Nanobody design against a Corynebacterium SDR oxidoreductase

The target is an SDR family oxidoreductase from Corynebacterium hindlerae.

Target sequence: MLRGESSFGISHSGSSKGVTVNALRPGPTDTPGNHAVNPDPAVREQIAARIPMGRYGQPEDVANVVSFLASAAARWVTGQVLSVSGGL

Starting nanobody, numbered sequentially like the target: DVQLVESGGGVVQPGGSLRLSCVASGYTGSFLLMGWYRQAPGKEREKVAHIIDGFPPNYADSAKGRFTISRDESKNTVYLQMNSLRPEDTAAYYCRAGTQDFRNEYWGQGTLVTVSS

Predicted starting complex, target first:
């Protein structure tokens, strides 16, 4: 089962030659759906401790990367599969 | 394809013992998380025990002192030794495994444990 990967294309110049295409692989993220699947706090706490940055991601942690990749600052970033995971 | 296959379930009298095994096929690395869950008729699935790398085994209150979880990482196998079984332990028992990046999790099909006289 593939989890957490999304790809998207962003036009930075209004032409196909200015389009970047990237995919994200989010790590464990604190969502209502995750909480429903992992109701045991010991599992969640122990997984969080295994994440190098020491916590689950928040939805905005992933959304901020999407926003960056959609911005002009990211016009030279394409063809990437980026883990957004706190290091896990 | 990664598949988890449980075995060792069966019918046993109260006070008896069973050893459950769960073997991962199609996977040669170690899992970050392996665990046992159970679901009795009419009840929600509940954790029985889990192992996460870097932590001692963790048990539900209902399992403490009677059940022991262990694993053999060279074979991607997890075990549940169940002693002093009671009728309330009757359930389908499911194996769970999560990869080191915890992006993939797998569940087995279940093995039935029935405790009755």
């Amino acid at each position: 089962m593939l989890r957490g990967e999304s790809s998207f294309g962003i036009s930075h110049s209004g032409s196909s030659k200015g389009v970047t295409v990237n995919a994200l692989r989010p790590g464990p993220t604190d969502t209502p759906g995750n909480h429903a699947v992992n109701p045991d706090p010991a599992v969640r706490e122990q997984i969080a401790a295994r994440i190098p940055m020491g916590r689950y991601g928040q939805p905005e942690d992933v959304a901020n990367v999407v926003s960056f990749l959609a911005s002009a600052a990211a016009r030279w970033v394409t063809g990437q599969v980026l883990s957004v995971s706190g290091g896990l | 394809d990664v598949q988890l296959v449980e075995s060792g379930g069966g019918v046993v009298q109260p006070g008896g013992s069973l050893r459950l095994s769960c073997v991962a096929s199609g996977y040669t690395g170690s899992f970050l998380l392996m665990g046992w869950y159970r679901q009795a008729p009419g009840k929600e699935r509940e954790k029985v025990a889990h192992i996460i790398d870097g932590f001692p085994p963790n048990y539900a209150d209902s399992a403490k002192g009677r059940f022991t979880i262990s694993r053999d990482e060279s074979k991607n196998t997890v075990y549940l030794q169940m002693n002093s079984l009671r009728p309330e332990d009757t359930a389908a028992y499911y194996c769970r495994a999560g990869t080191q990046d915890f992006r993939n999790e797998y569940w087995g099909q279940g093995t039935l444990v029935t405790v009755s006289s």

All structures and outcomes here are computed predictions, and none is measured.

Q: With the starting nanobody as the parent sequence, what does Gln100Trp in CDR3 do?

A: Predicted binding is far weaker. Gln100 only grazes the target's Arg50 and Leu88, and the mutant cannot be placed reliably on the target. There may be too little room for tryptophan, though such light contacts don't establish that.

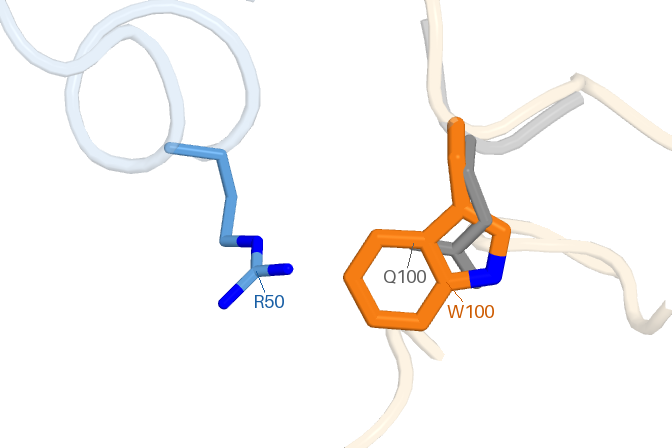
Gln100Trp laid onto the parent's pose near target Arg50, with the old side chain gray, the new one orange and the target blue. These views use one predicted model apiece and draw its polar contacts as dashes; the text goes by what most predictions agree on, which may be fewer bonds.

Q: How does Phe55Thr in CDR2 fare?

A: It ranks far lower. The phenylalanine ring lies against Gln46, Ala49 and Arg50 on a target helix, while the mutant has no dependable binding position. Small, polar threonine probably cannot cover the same surface.

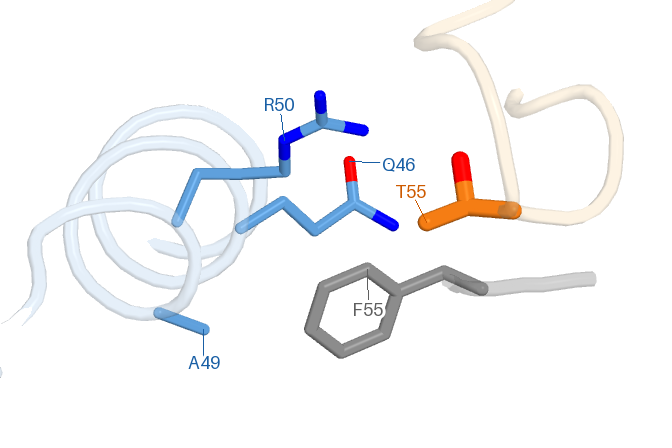
Phe55Thr beside target Gln46, Ala49 and Arg50.

Q: What follows from Arg103Lys in CDR3?

A: A large predicted loss follows. Arg103 hydrogen bonds to the target's Ser83 and the backbone of Arg25 and Pro26, and rests against Arg25 despite their like charges. With lysine, the complex is uncertain. It may keep the repulsion without reproducing arginine's hydrogen bonds.

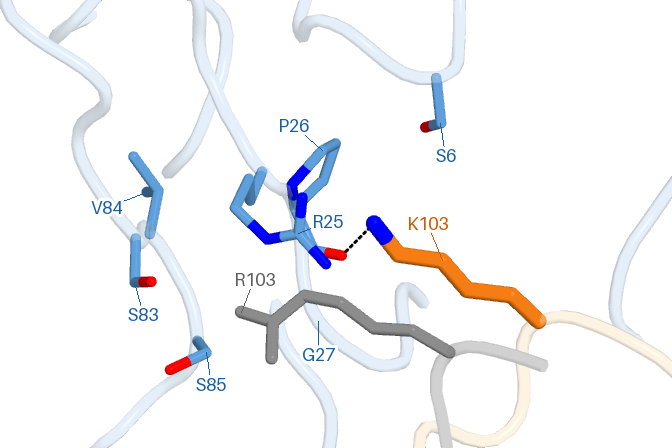
Arg103Lys with target Arg25, Pro26, Gly27 and Ser83.

Q: What about Phe55Val in CDR2?

A: This mutant ranks far below the parent sequence and has no reliable placement. Valine is hydrophobic but short and branched, so the ring's contact with target Gln46, Ala49 and Arg50 seems to depend on reach and shape too.

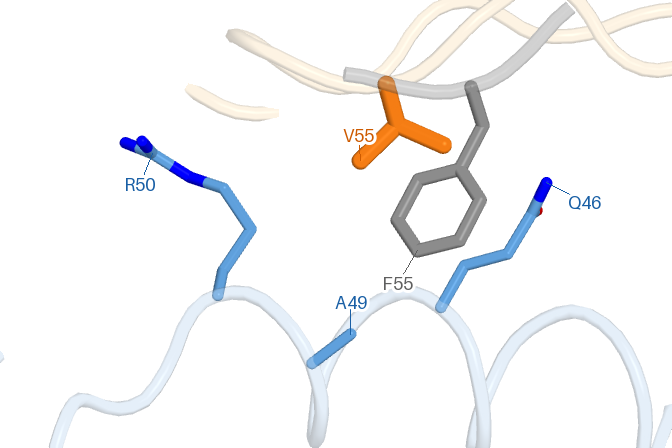
Phe55Val facing target Gln46, Ala49 and Arg50.

Q: What is the effect of Asn104Arg in CDR3?

A: Predicted binding is about the same, and the parent sequence stays. Asn104 only brushes the target's Leu2 and Arg3, and arginine finds no lasting partner, suggesting that this position contributes little.

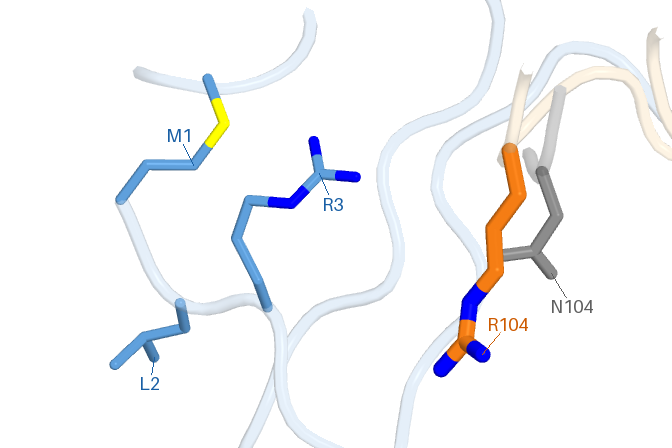
Asn104Arg near target Met1, Leu2 and Arg3.

Q: How does Phe55Tyr/Phe102Leu/Arg103Lys/Asn104Ile, spanning CDR2 and CDR3, compare?

A: It ranks far lower, with no trustworthy complex. The replacements reach several contact points, including Phe102, which sits against target Pro28 and Ile47. Arg103Lys is damaging alone and could be responsible, but the effects cannot be separated.

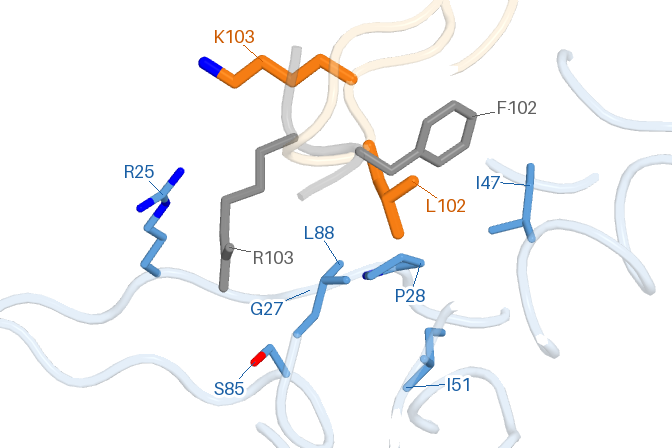
Phe102Leu and Arg103Lys among target Arg25, Pro28, Ile47 and Leu88.

Q: What happens with His50Tyr in CDR2?

A: Predicted binding is much weaker. His50 nestles against the target's Ala42 and Val43 and hydrogen bonds to Gln46. The mutant's position is unresolved, perhaps because the longer tyrosine cannot fit there and keep that bond.

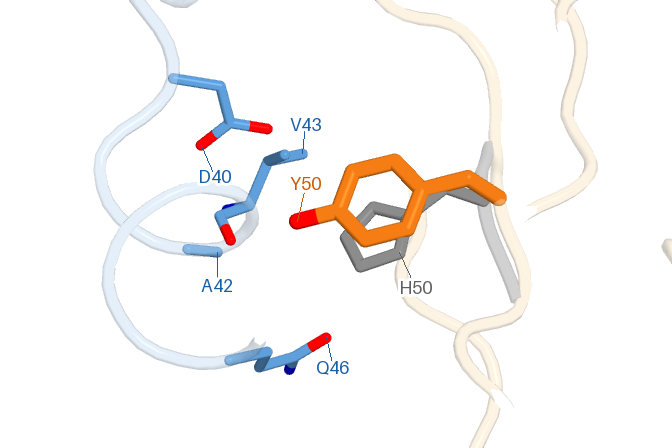
His50Tyr laid onto the parent's pose, with target Asp40, Ala42, Val43 and Gln46.

Q: Where does Phe55His in CDR2 rank?

A: It ranks far lower and does not dock convincingly. Histidine is aromatic, but smaller and more polar than phenylalanine. Together with threonine and valine, it suggests that target Gln46, Ala49 and Arg50 favor a broad, nonpolar ring.

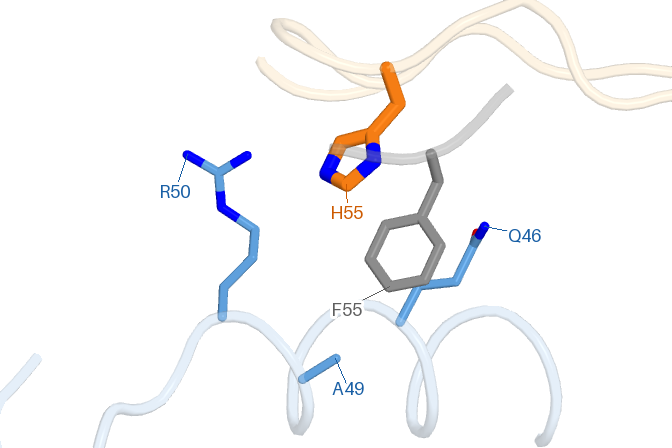
Phe55His alongside target Gln46, Ala49 and Arg50.

Q: What does Glu105Tyr in CDR3 do?

A: It brings a predicted gain and becomes the parent sequence. Glutamate hardly reaches the target's Asn38, whereas tyrosine lies against Val37 and Asn38 and hydrogen bonds to the latter. A ring with a polar tip plausibly suits this mixed surface.

Elsewhere, the binder's Arg96 gains a hydrogen bond to the target's Val37 backbone, and Phe102 meets target Arg50. The binder's Leu32 and Ile52 lose their packing against target Ile47.

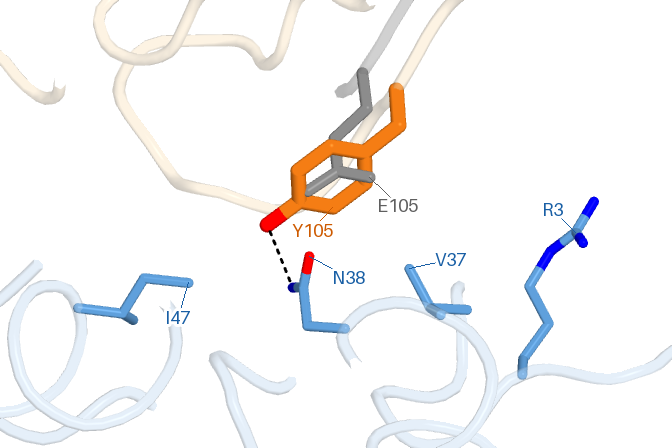
Glu105Tyr with target Arg3, Val37, Asn38 and Ile47.

Q: How does Tyr105Arg fare at the same position?

A: The predicted loss is large, and the binding position becomes uncertain. Arginine can form hydrogen bonds, but its flexible, charged side chain probably cannot replace the ring against target Val37 and Asn38.

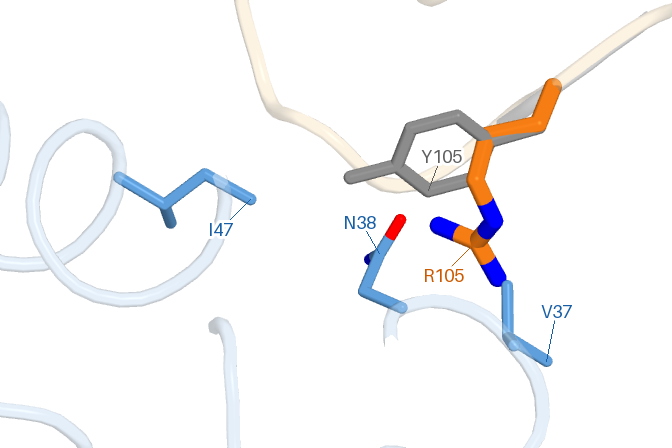
Tyr105Arg near target Val37, Asn38 and Ile47.

Q: What comes of Phe102Trp in CDR3?

A: Predicted binding is weaker. Phenylalanine contacts the target's Ile47 and Arg50, while tryptophan leans on Leu88 instead. The binder's Asp101 also loses its salt bridge to target Arg25, so the bulkier ring may be shifting the loop.

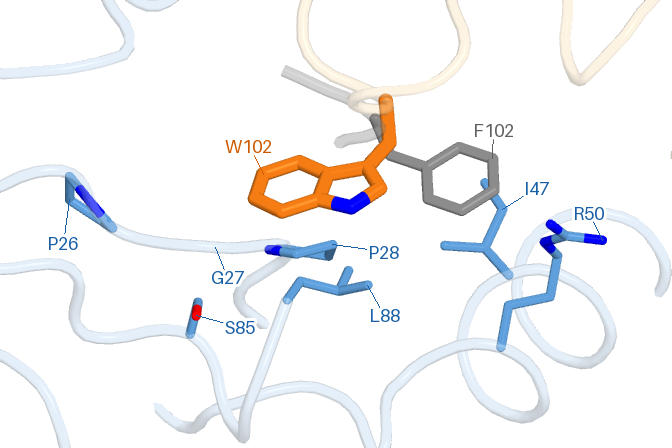
Phe102Trp among target Pro28, Ile47, Arg50 and Leu88.

Q: What about Leu32Phe/Gly98Ile/Arg103Thr/Tyr105Leu, in CDR1 and CDR3?

A: The mutant ranks far lower and cannot be positioned with confidence. In the parent sequence, Leu32 touches target Arg50 and Gly98 has no steady partner. Losing Tyr105's hydrogen bond to target Asn38 is one possible cause, but no replacement is isolated here.

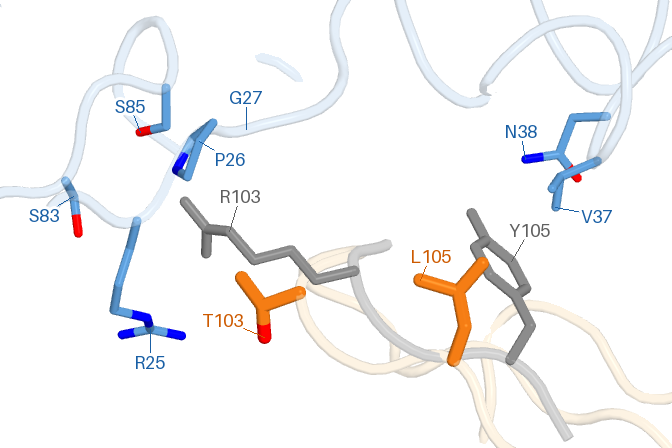
Arg103Thr and Tyr105Leu with target Arg25, Pro26, Val37 and Asn38.

Q: How does Ile52Val/Gly54Arg/Phe102Leu/Arg103Met, in CDR2 and CDR3, turn out?

A: Predicted binding is far weaker, with no clear arrangement of the complex. Ile52 and Gly54 only skim the target helix. Arginine at 54 could repel target Arg50, and methionine lacks Arg103's hydrogen-bonding group, but either explanation is a guess.

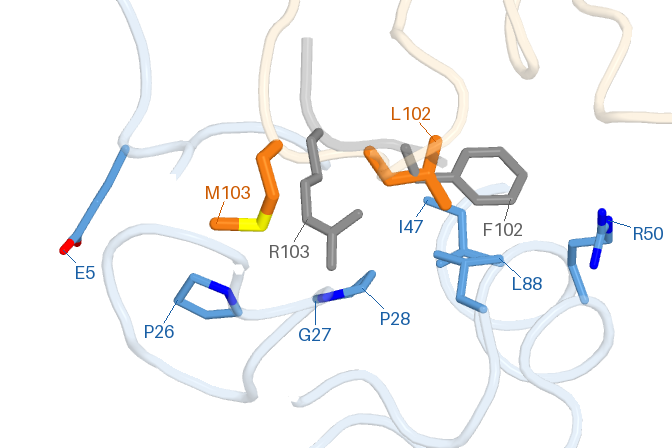
Arg103Met and Phe102Leu near target Pro26, Pro28, Ile47 and Arg50.

Q: What does Arg103Thr in CDR3 do alone?

A: It ranks about level and is not carried forward. Threonine touches the target's Gly27 in place of arginine's bonds to the Arg25 and Pro26 backbone. The binder also loses Leu32's contact with target Arg50 and Asp101's salt bridge to target Arg25.

These losses don't explain an unchanged rank. Removing a positive charge beside Arg25 may compensate, a relief that lysine would not offer.

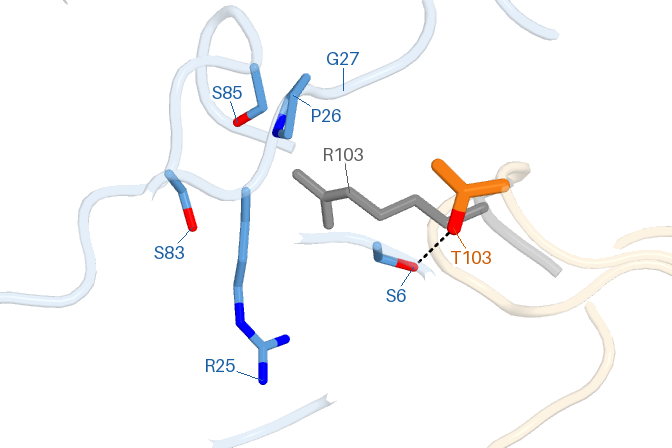
Arg103Thr beside target Arg25, Pro26, Gly27 and Ser83.

Q: Where does Phe55Val/Gly98Ile/Asn104Leu/Tyr105Gln, in CDR2 and CDR3, land?

A: It ranks far below the parent sequence, without a reliable placement. Gly98 and Asn104 have no stable contacts to lose, but the rings facing target Ala49 and Val37 both disappear. Phe55Val, already damaging alone, may be enough to explain it.

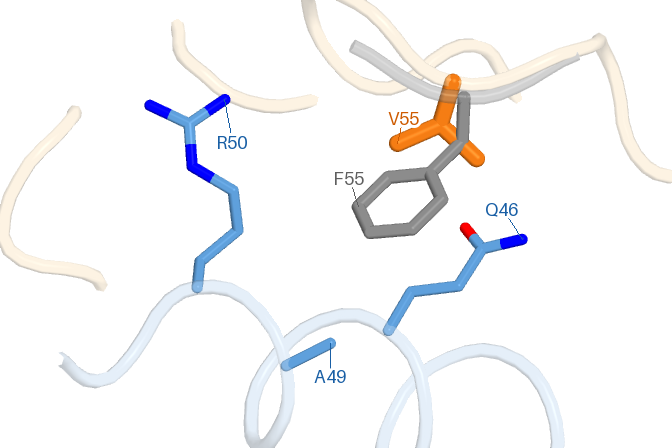
Phe55Val laid onto the parent's pose, with target Gln46, Ala49 and Arg50.

Q: What results from Ile52Met/Phe55Glu/Arg96Lys/Tyr105Val, in the same loops?

A: The result is a large predicted loss and an uncertain complex. This mutant also gives up Phe55's ring on the target helix and Tyr105's at target Val37 and Asn38. That is a likely cause, although the other replacements may contribute.

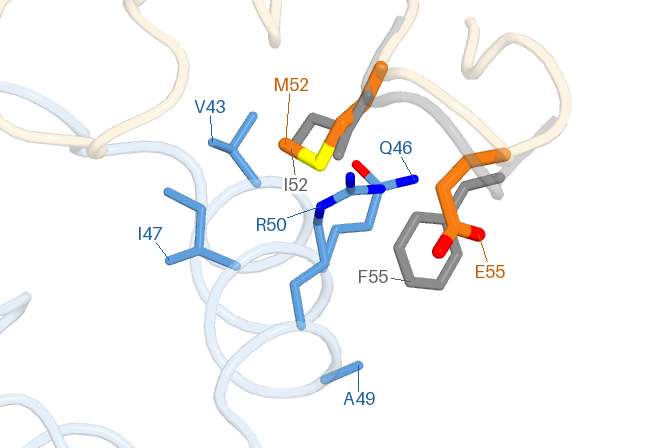
Ile52Met and Phe55Glu along target Val43, Gln46, Ile47, Ala49 and Arg50.

Q: How does Arg96Gly in CDR3 compare?

A: Predicted binding is much weaker, and no dependable complex emerges. Arg96 hydrogen bonds to the target's Asn38 and Val37 backbone. Glycine has no side chain to reach them and may also loosen the base of the loop.

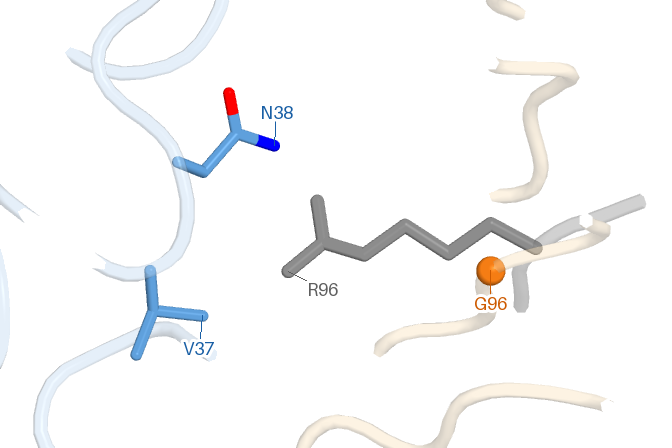
Arg96Gly opposite target Val37 and Asn38.

Q: What happens with Ile52Leu in CDR2?

A: The mutant ranks higher and becomes the parent sequence. Isoleucine only skims the target helix, while leucine settles against its Gln46, Ile47 and Arg50. The binder's Phe102 also gains contact with target Leu88. Leucine is the same size but branches farther from the backbone, so shape probably makes the difference.

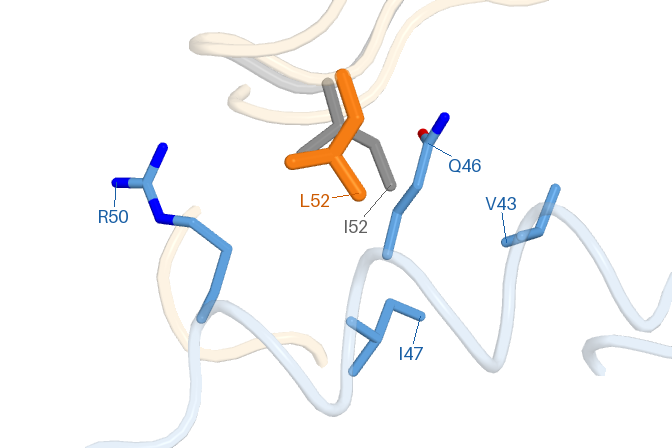
Ile52Leu with target Val43, Gln46, Ile47 and Arg50.

Q: What does Gly54Glu/Arg96Lys/Phe102Leu/Asn104Arg, across CDR2 and CDR3, do?

A: Predicted binding is stronger, and all the replacements are kept. Lys96 preserves arginine's hydrogen bonds to target Val37 and Asn38. Leu102 keeps phenylalanine's contacts with target Ile47 and Leu88 and trades Arg50 for Pro28, a nonpolar setting that plausibly suits it.

Gly54 only grazes target Arg50, and neither Glu54 nor Arg104 holds a steady contact. The binder's Asp53 now rests against that arginine but loses a backbone hydrogen bond to it. No single replacement can take the credit.

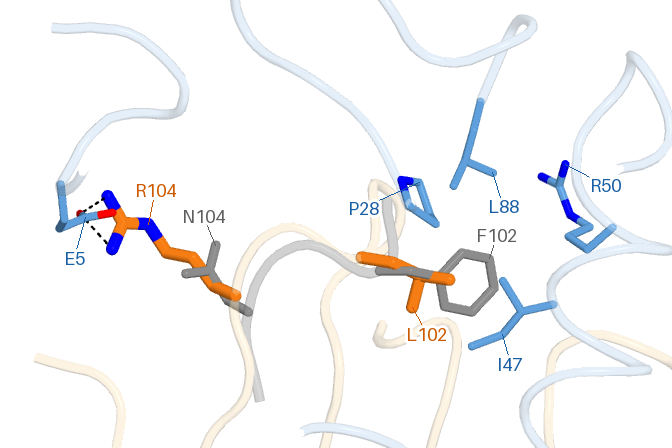
Phe102Leu and Asn104Arg with target Glu5, Pro28, Ile47, Arg50 and Leu88.

The best design overall carries Ile52Leu/Gly54Glu/Arg96Lys/Phe102Leu/Asn104Arg/Glu105Tyr. It ranks far higher than the starting nanobody, and its interface is predicted with confidence.

Final sequence: DVQLVESGGGVVQPGGSLRLSCVASGYTGSFLLMGWYRQAPGKEREKVAHILDEFPPNYADSAKGRFTISRDESKNTVYLQMNSLRPEDTAAYYCKAGTQDLRRYYWGQGTLVTVSS

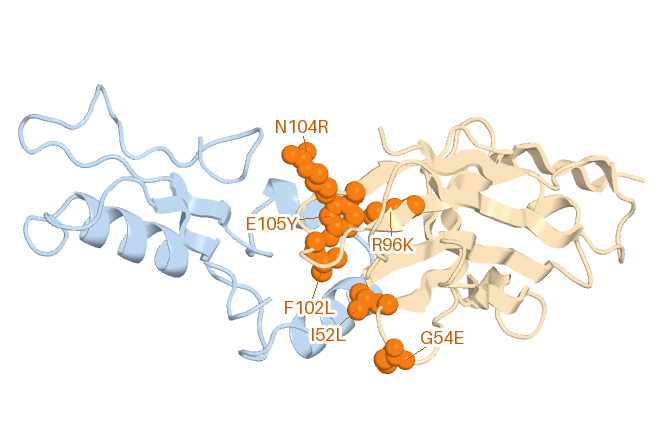
The final complex, with the target pale blue, the binder pale orange and side chains that differ from the start as orange spheres.

Against the target helix from Ala42 to Arg50, the predictions favor a closely fitted CDR2: histidine at 50, leucine at 52 and phenylalanine at 55. Salt bridges flank this patch, from the binder's framework Lys47 to target Asp40 and from its Asp53 to target Arg50.

In CDR3, they favor a long hydrogen-bond donor at 96, arginine or lysine, and tyrosine at 105, both facing target Val37 and Asn38. Position 102 suits a moderately sized hydrophobic side chain, leucine or phenylalanine, against target Ile47. The binder's Asp101 and Arg103 engage target Arg25, although threonine at 103 ranks about as well.

The predictions argue against smaller or more polar residues at 55, tyrosine at 50, glycine at 96, tryptophan at 100 or 102, lysine at 103 and arginine at 105. On this surface, they favor a close match of shape over simply adding bulk or conserving charge.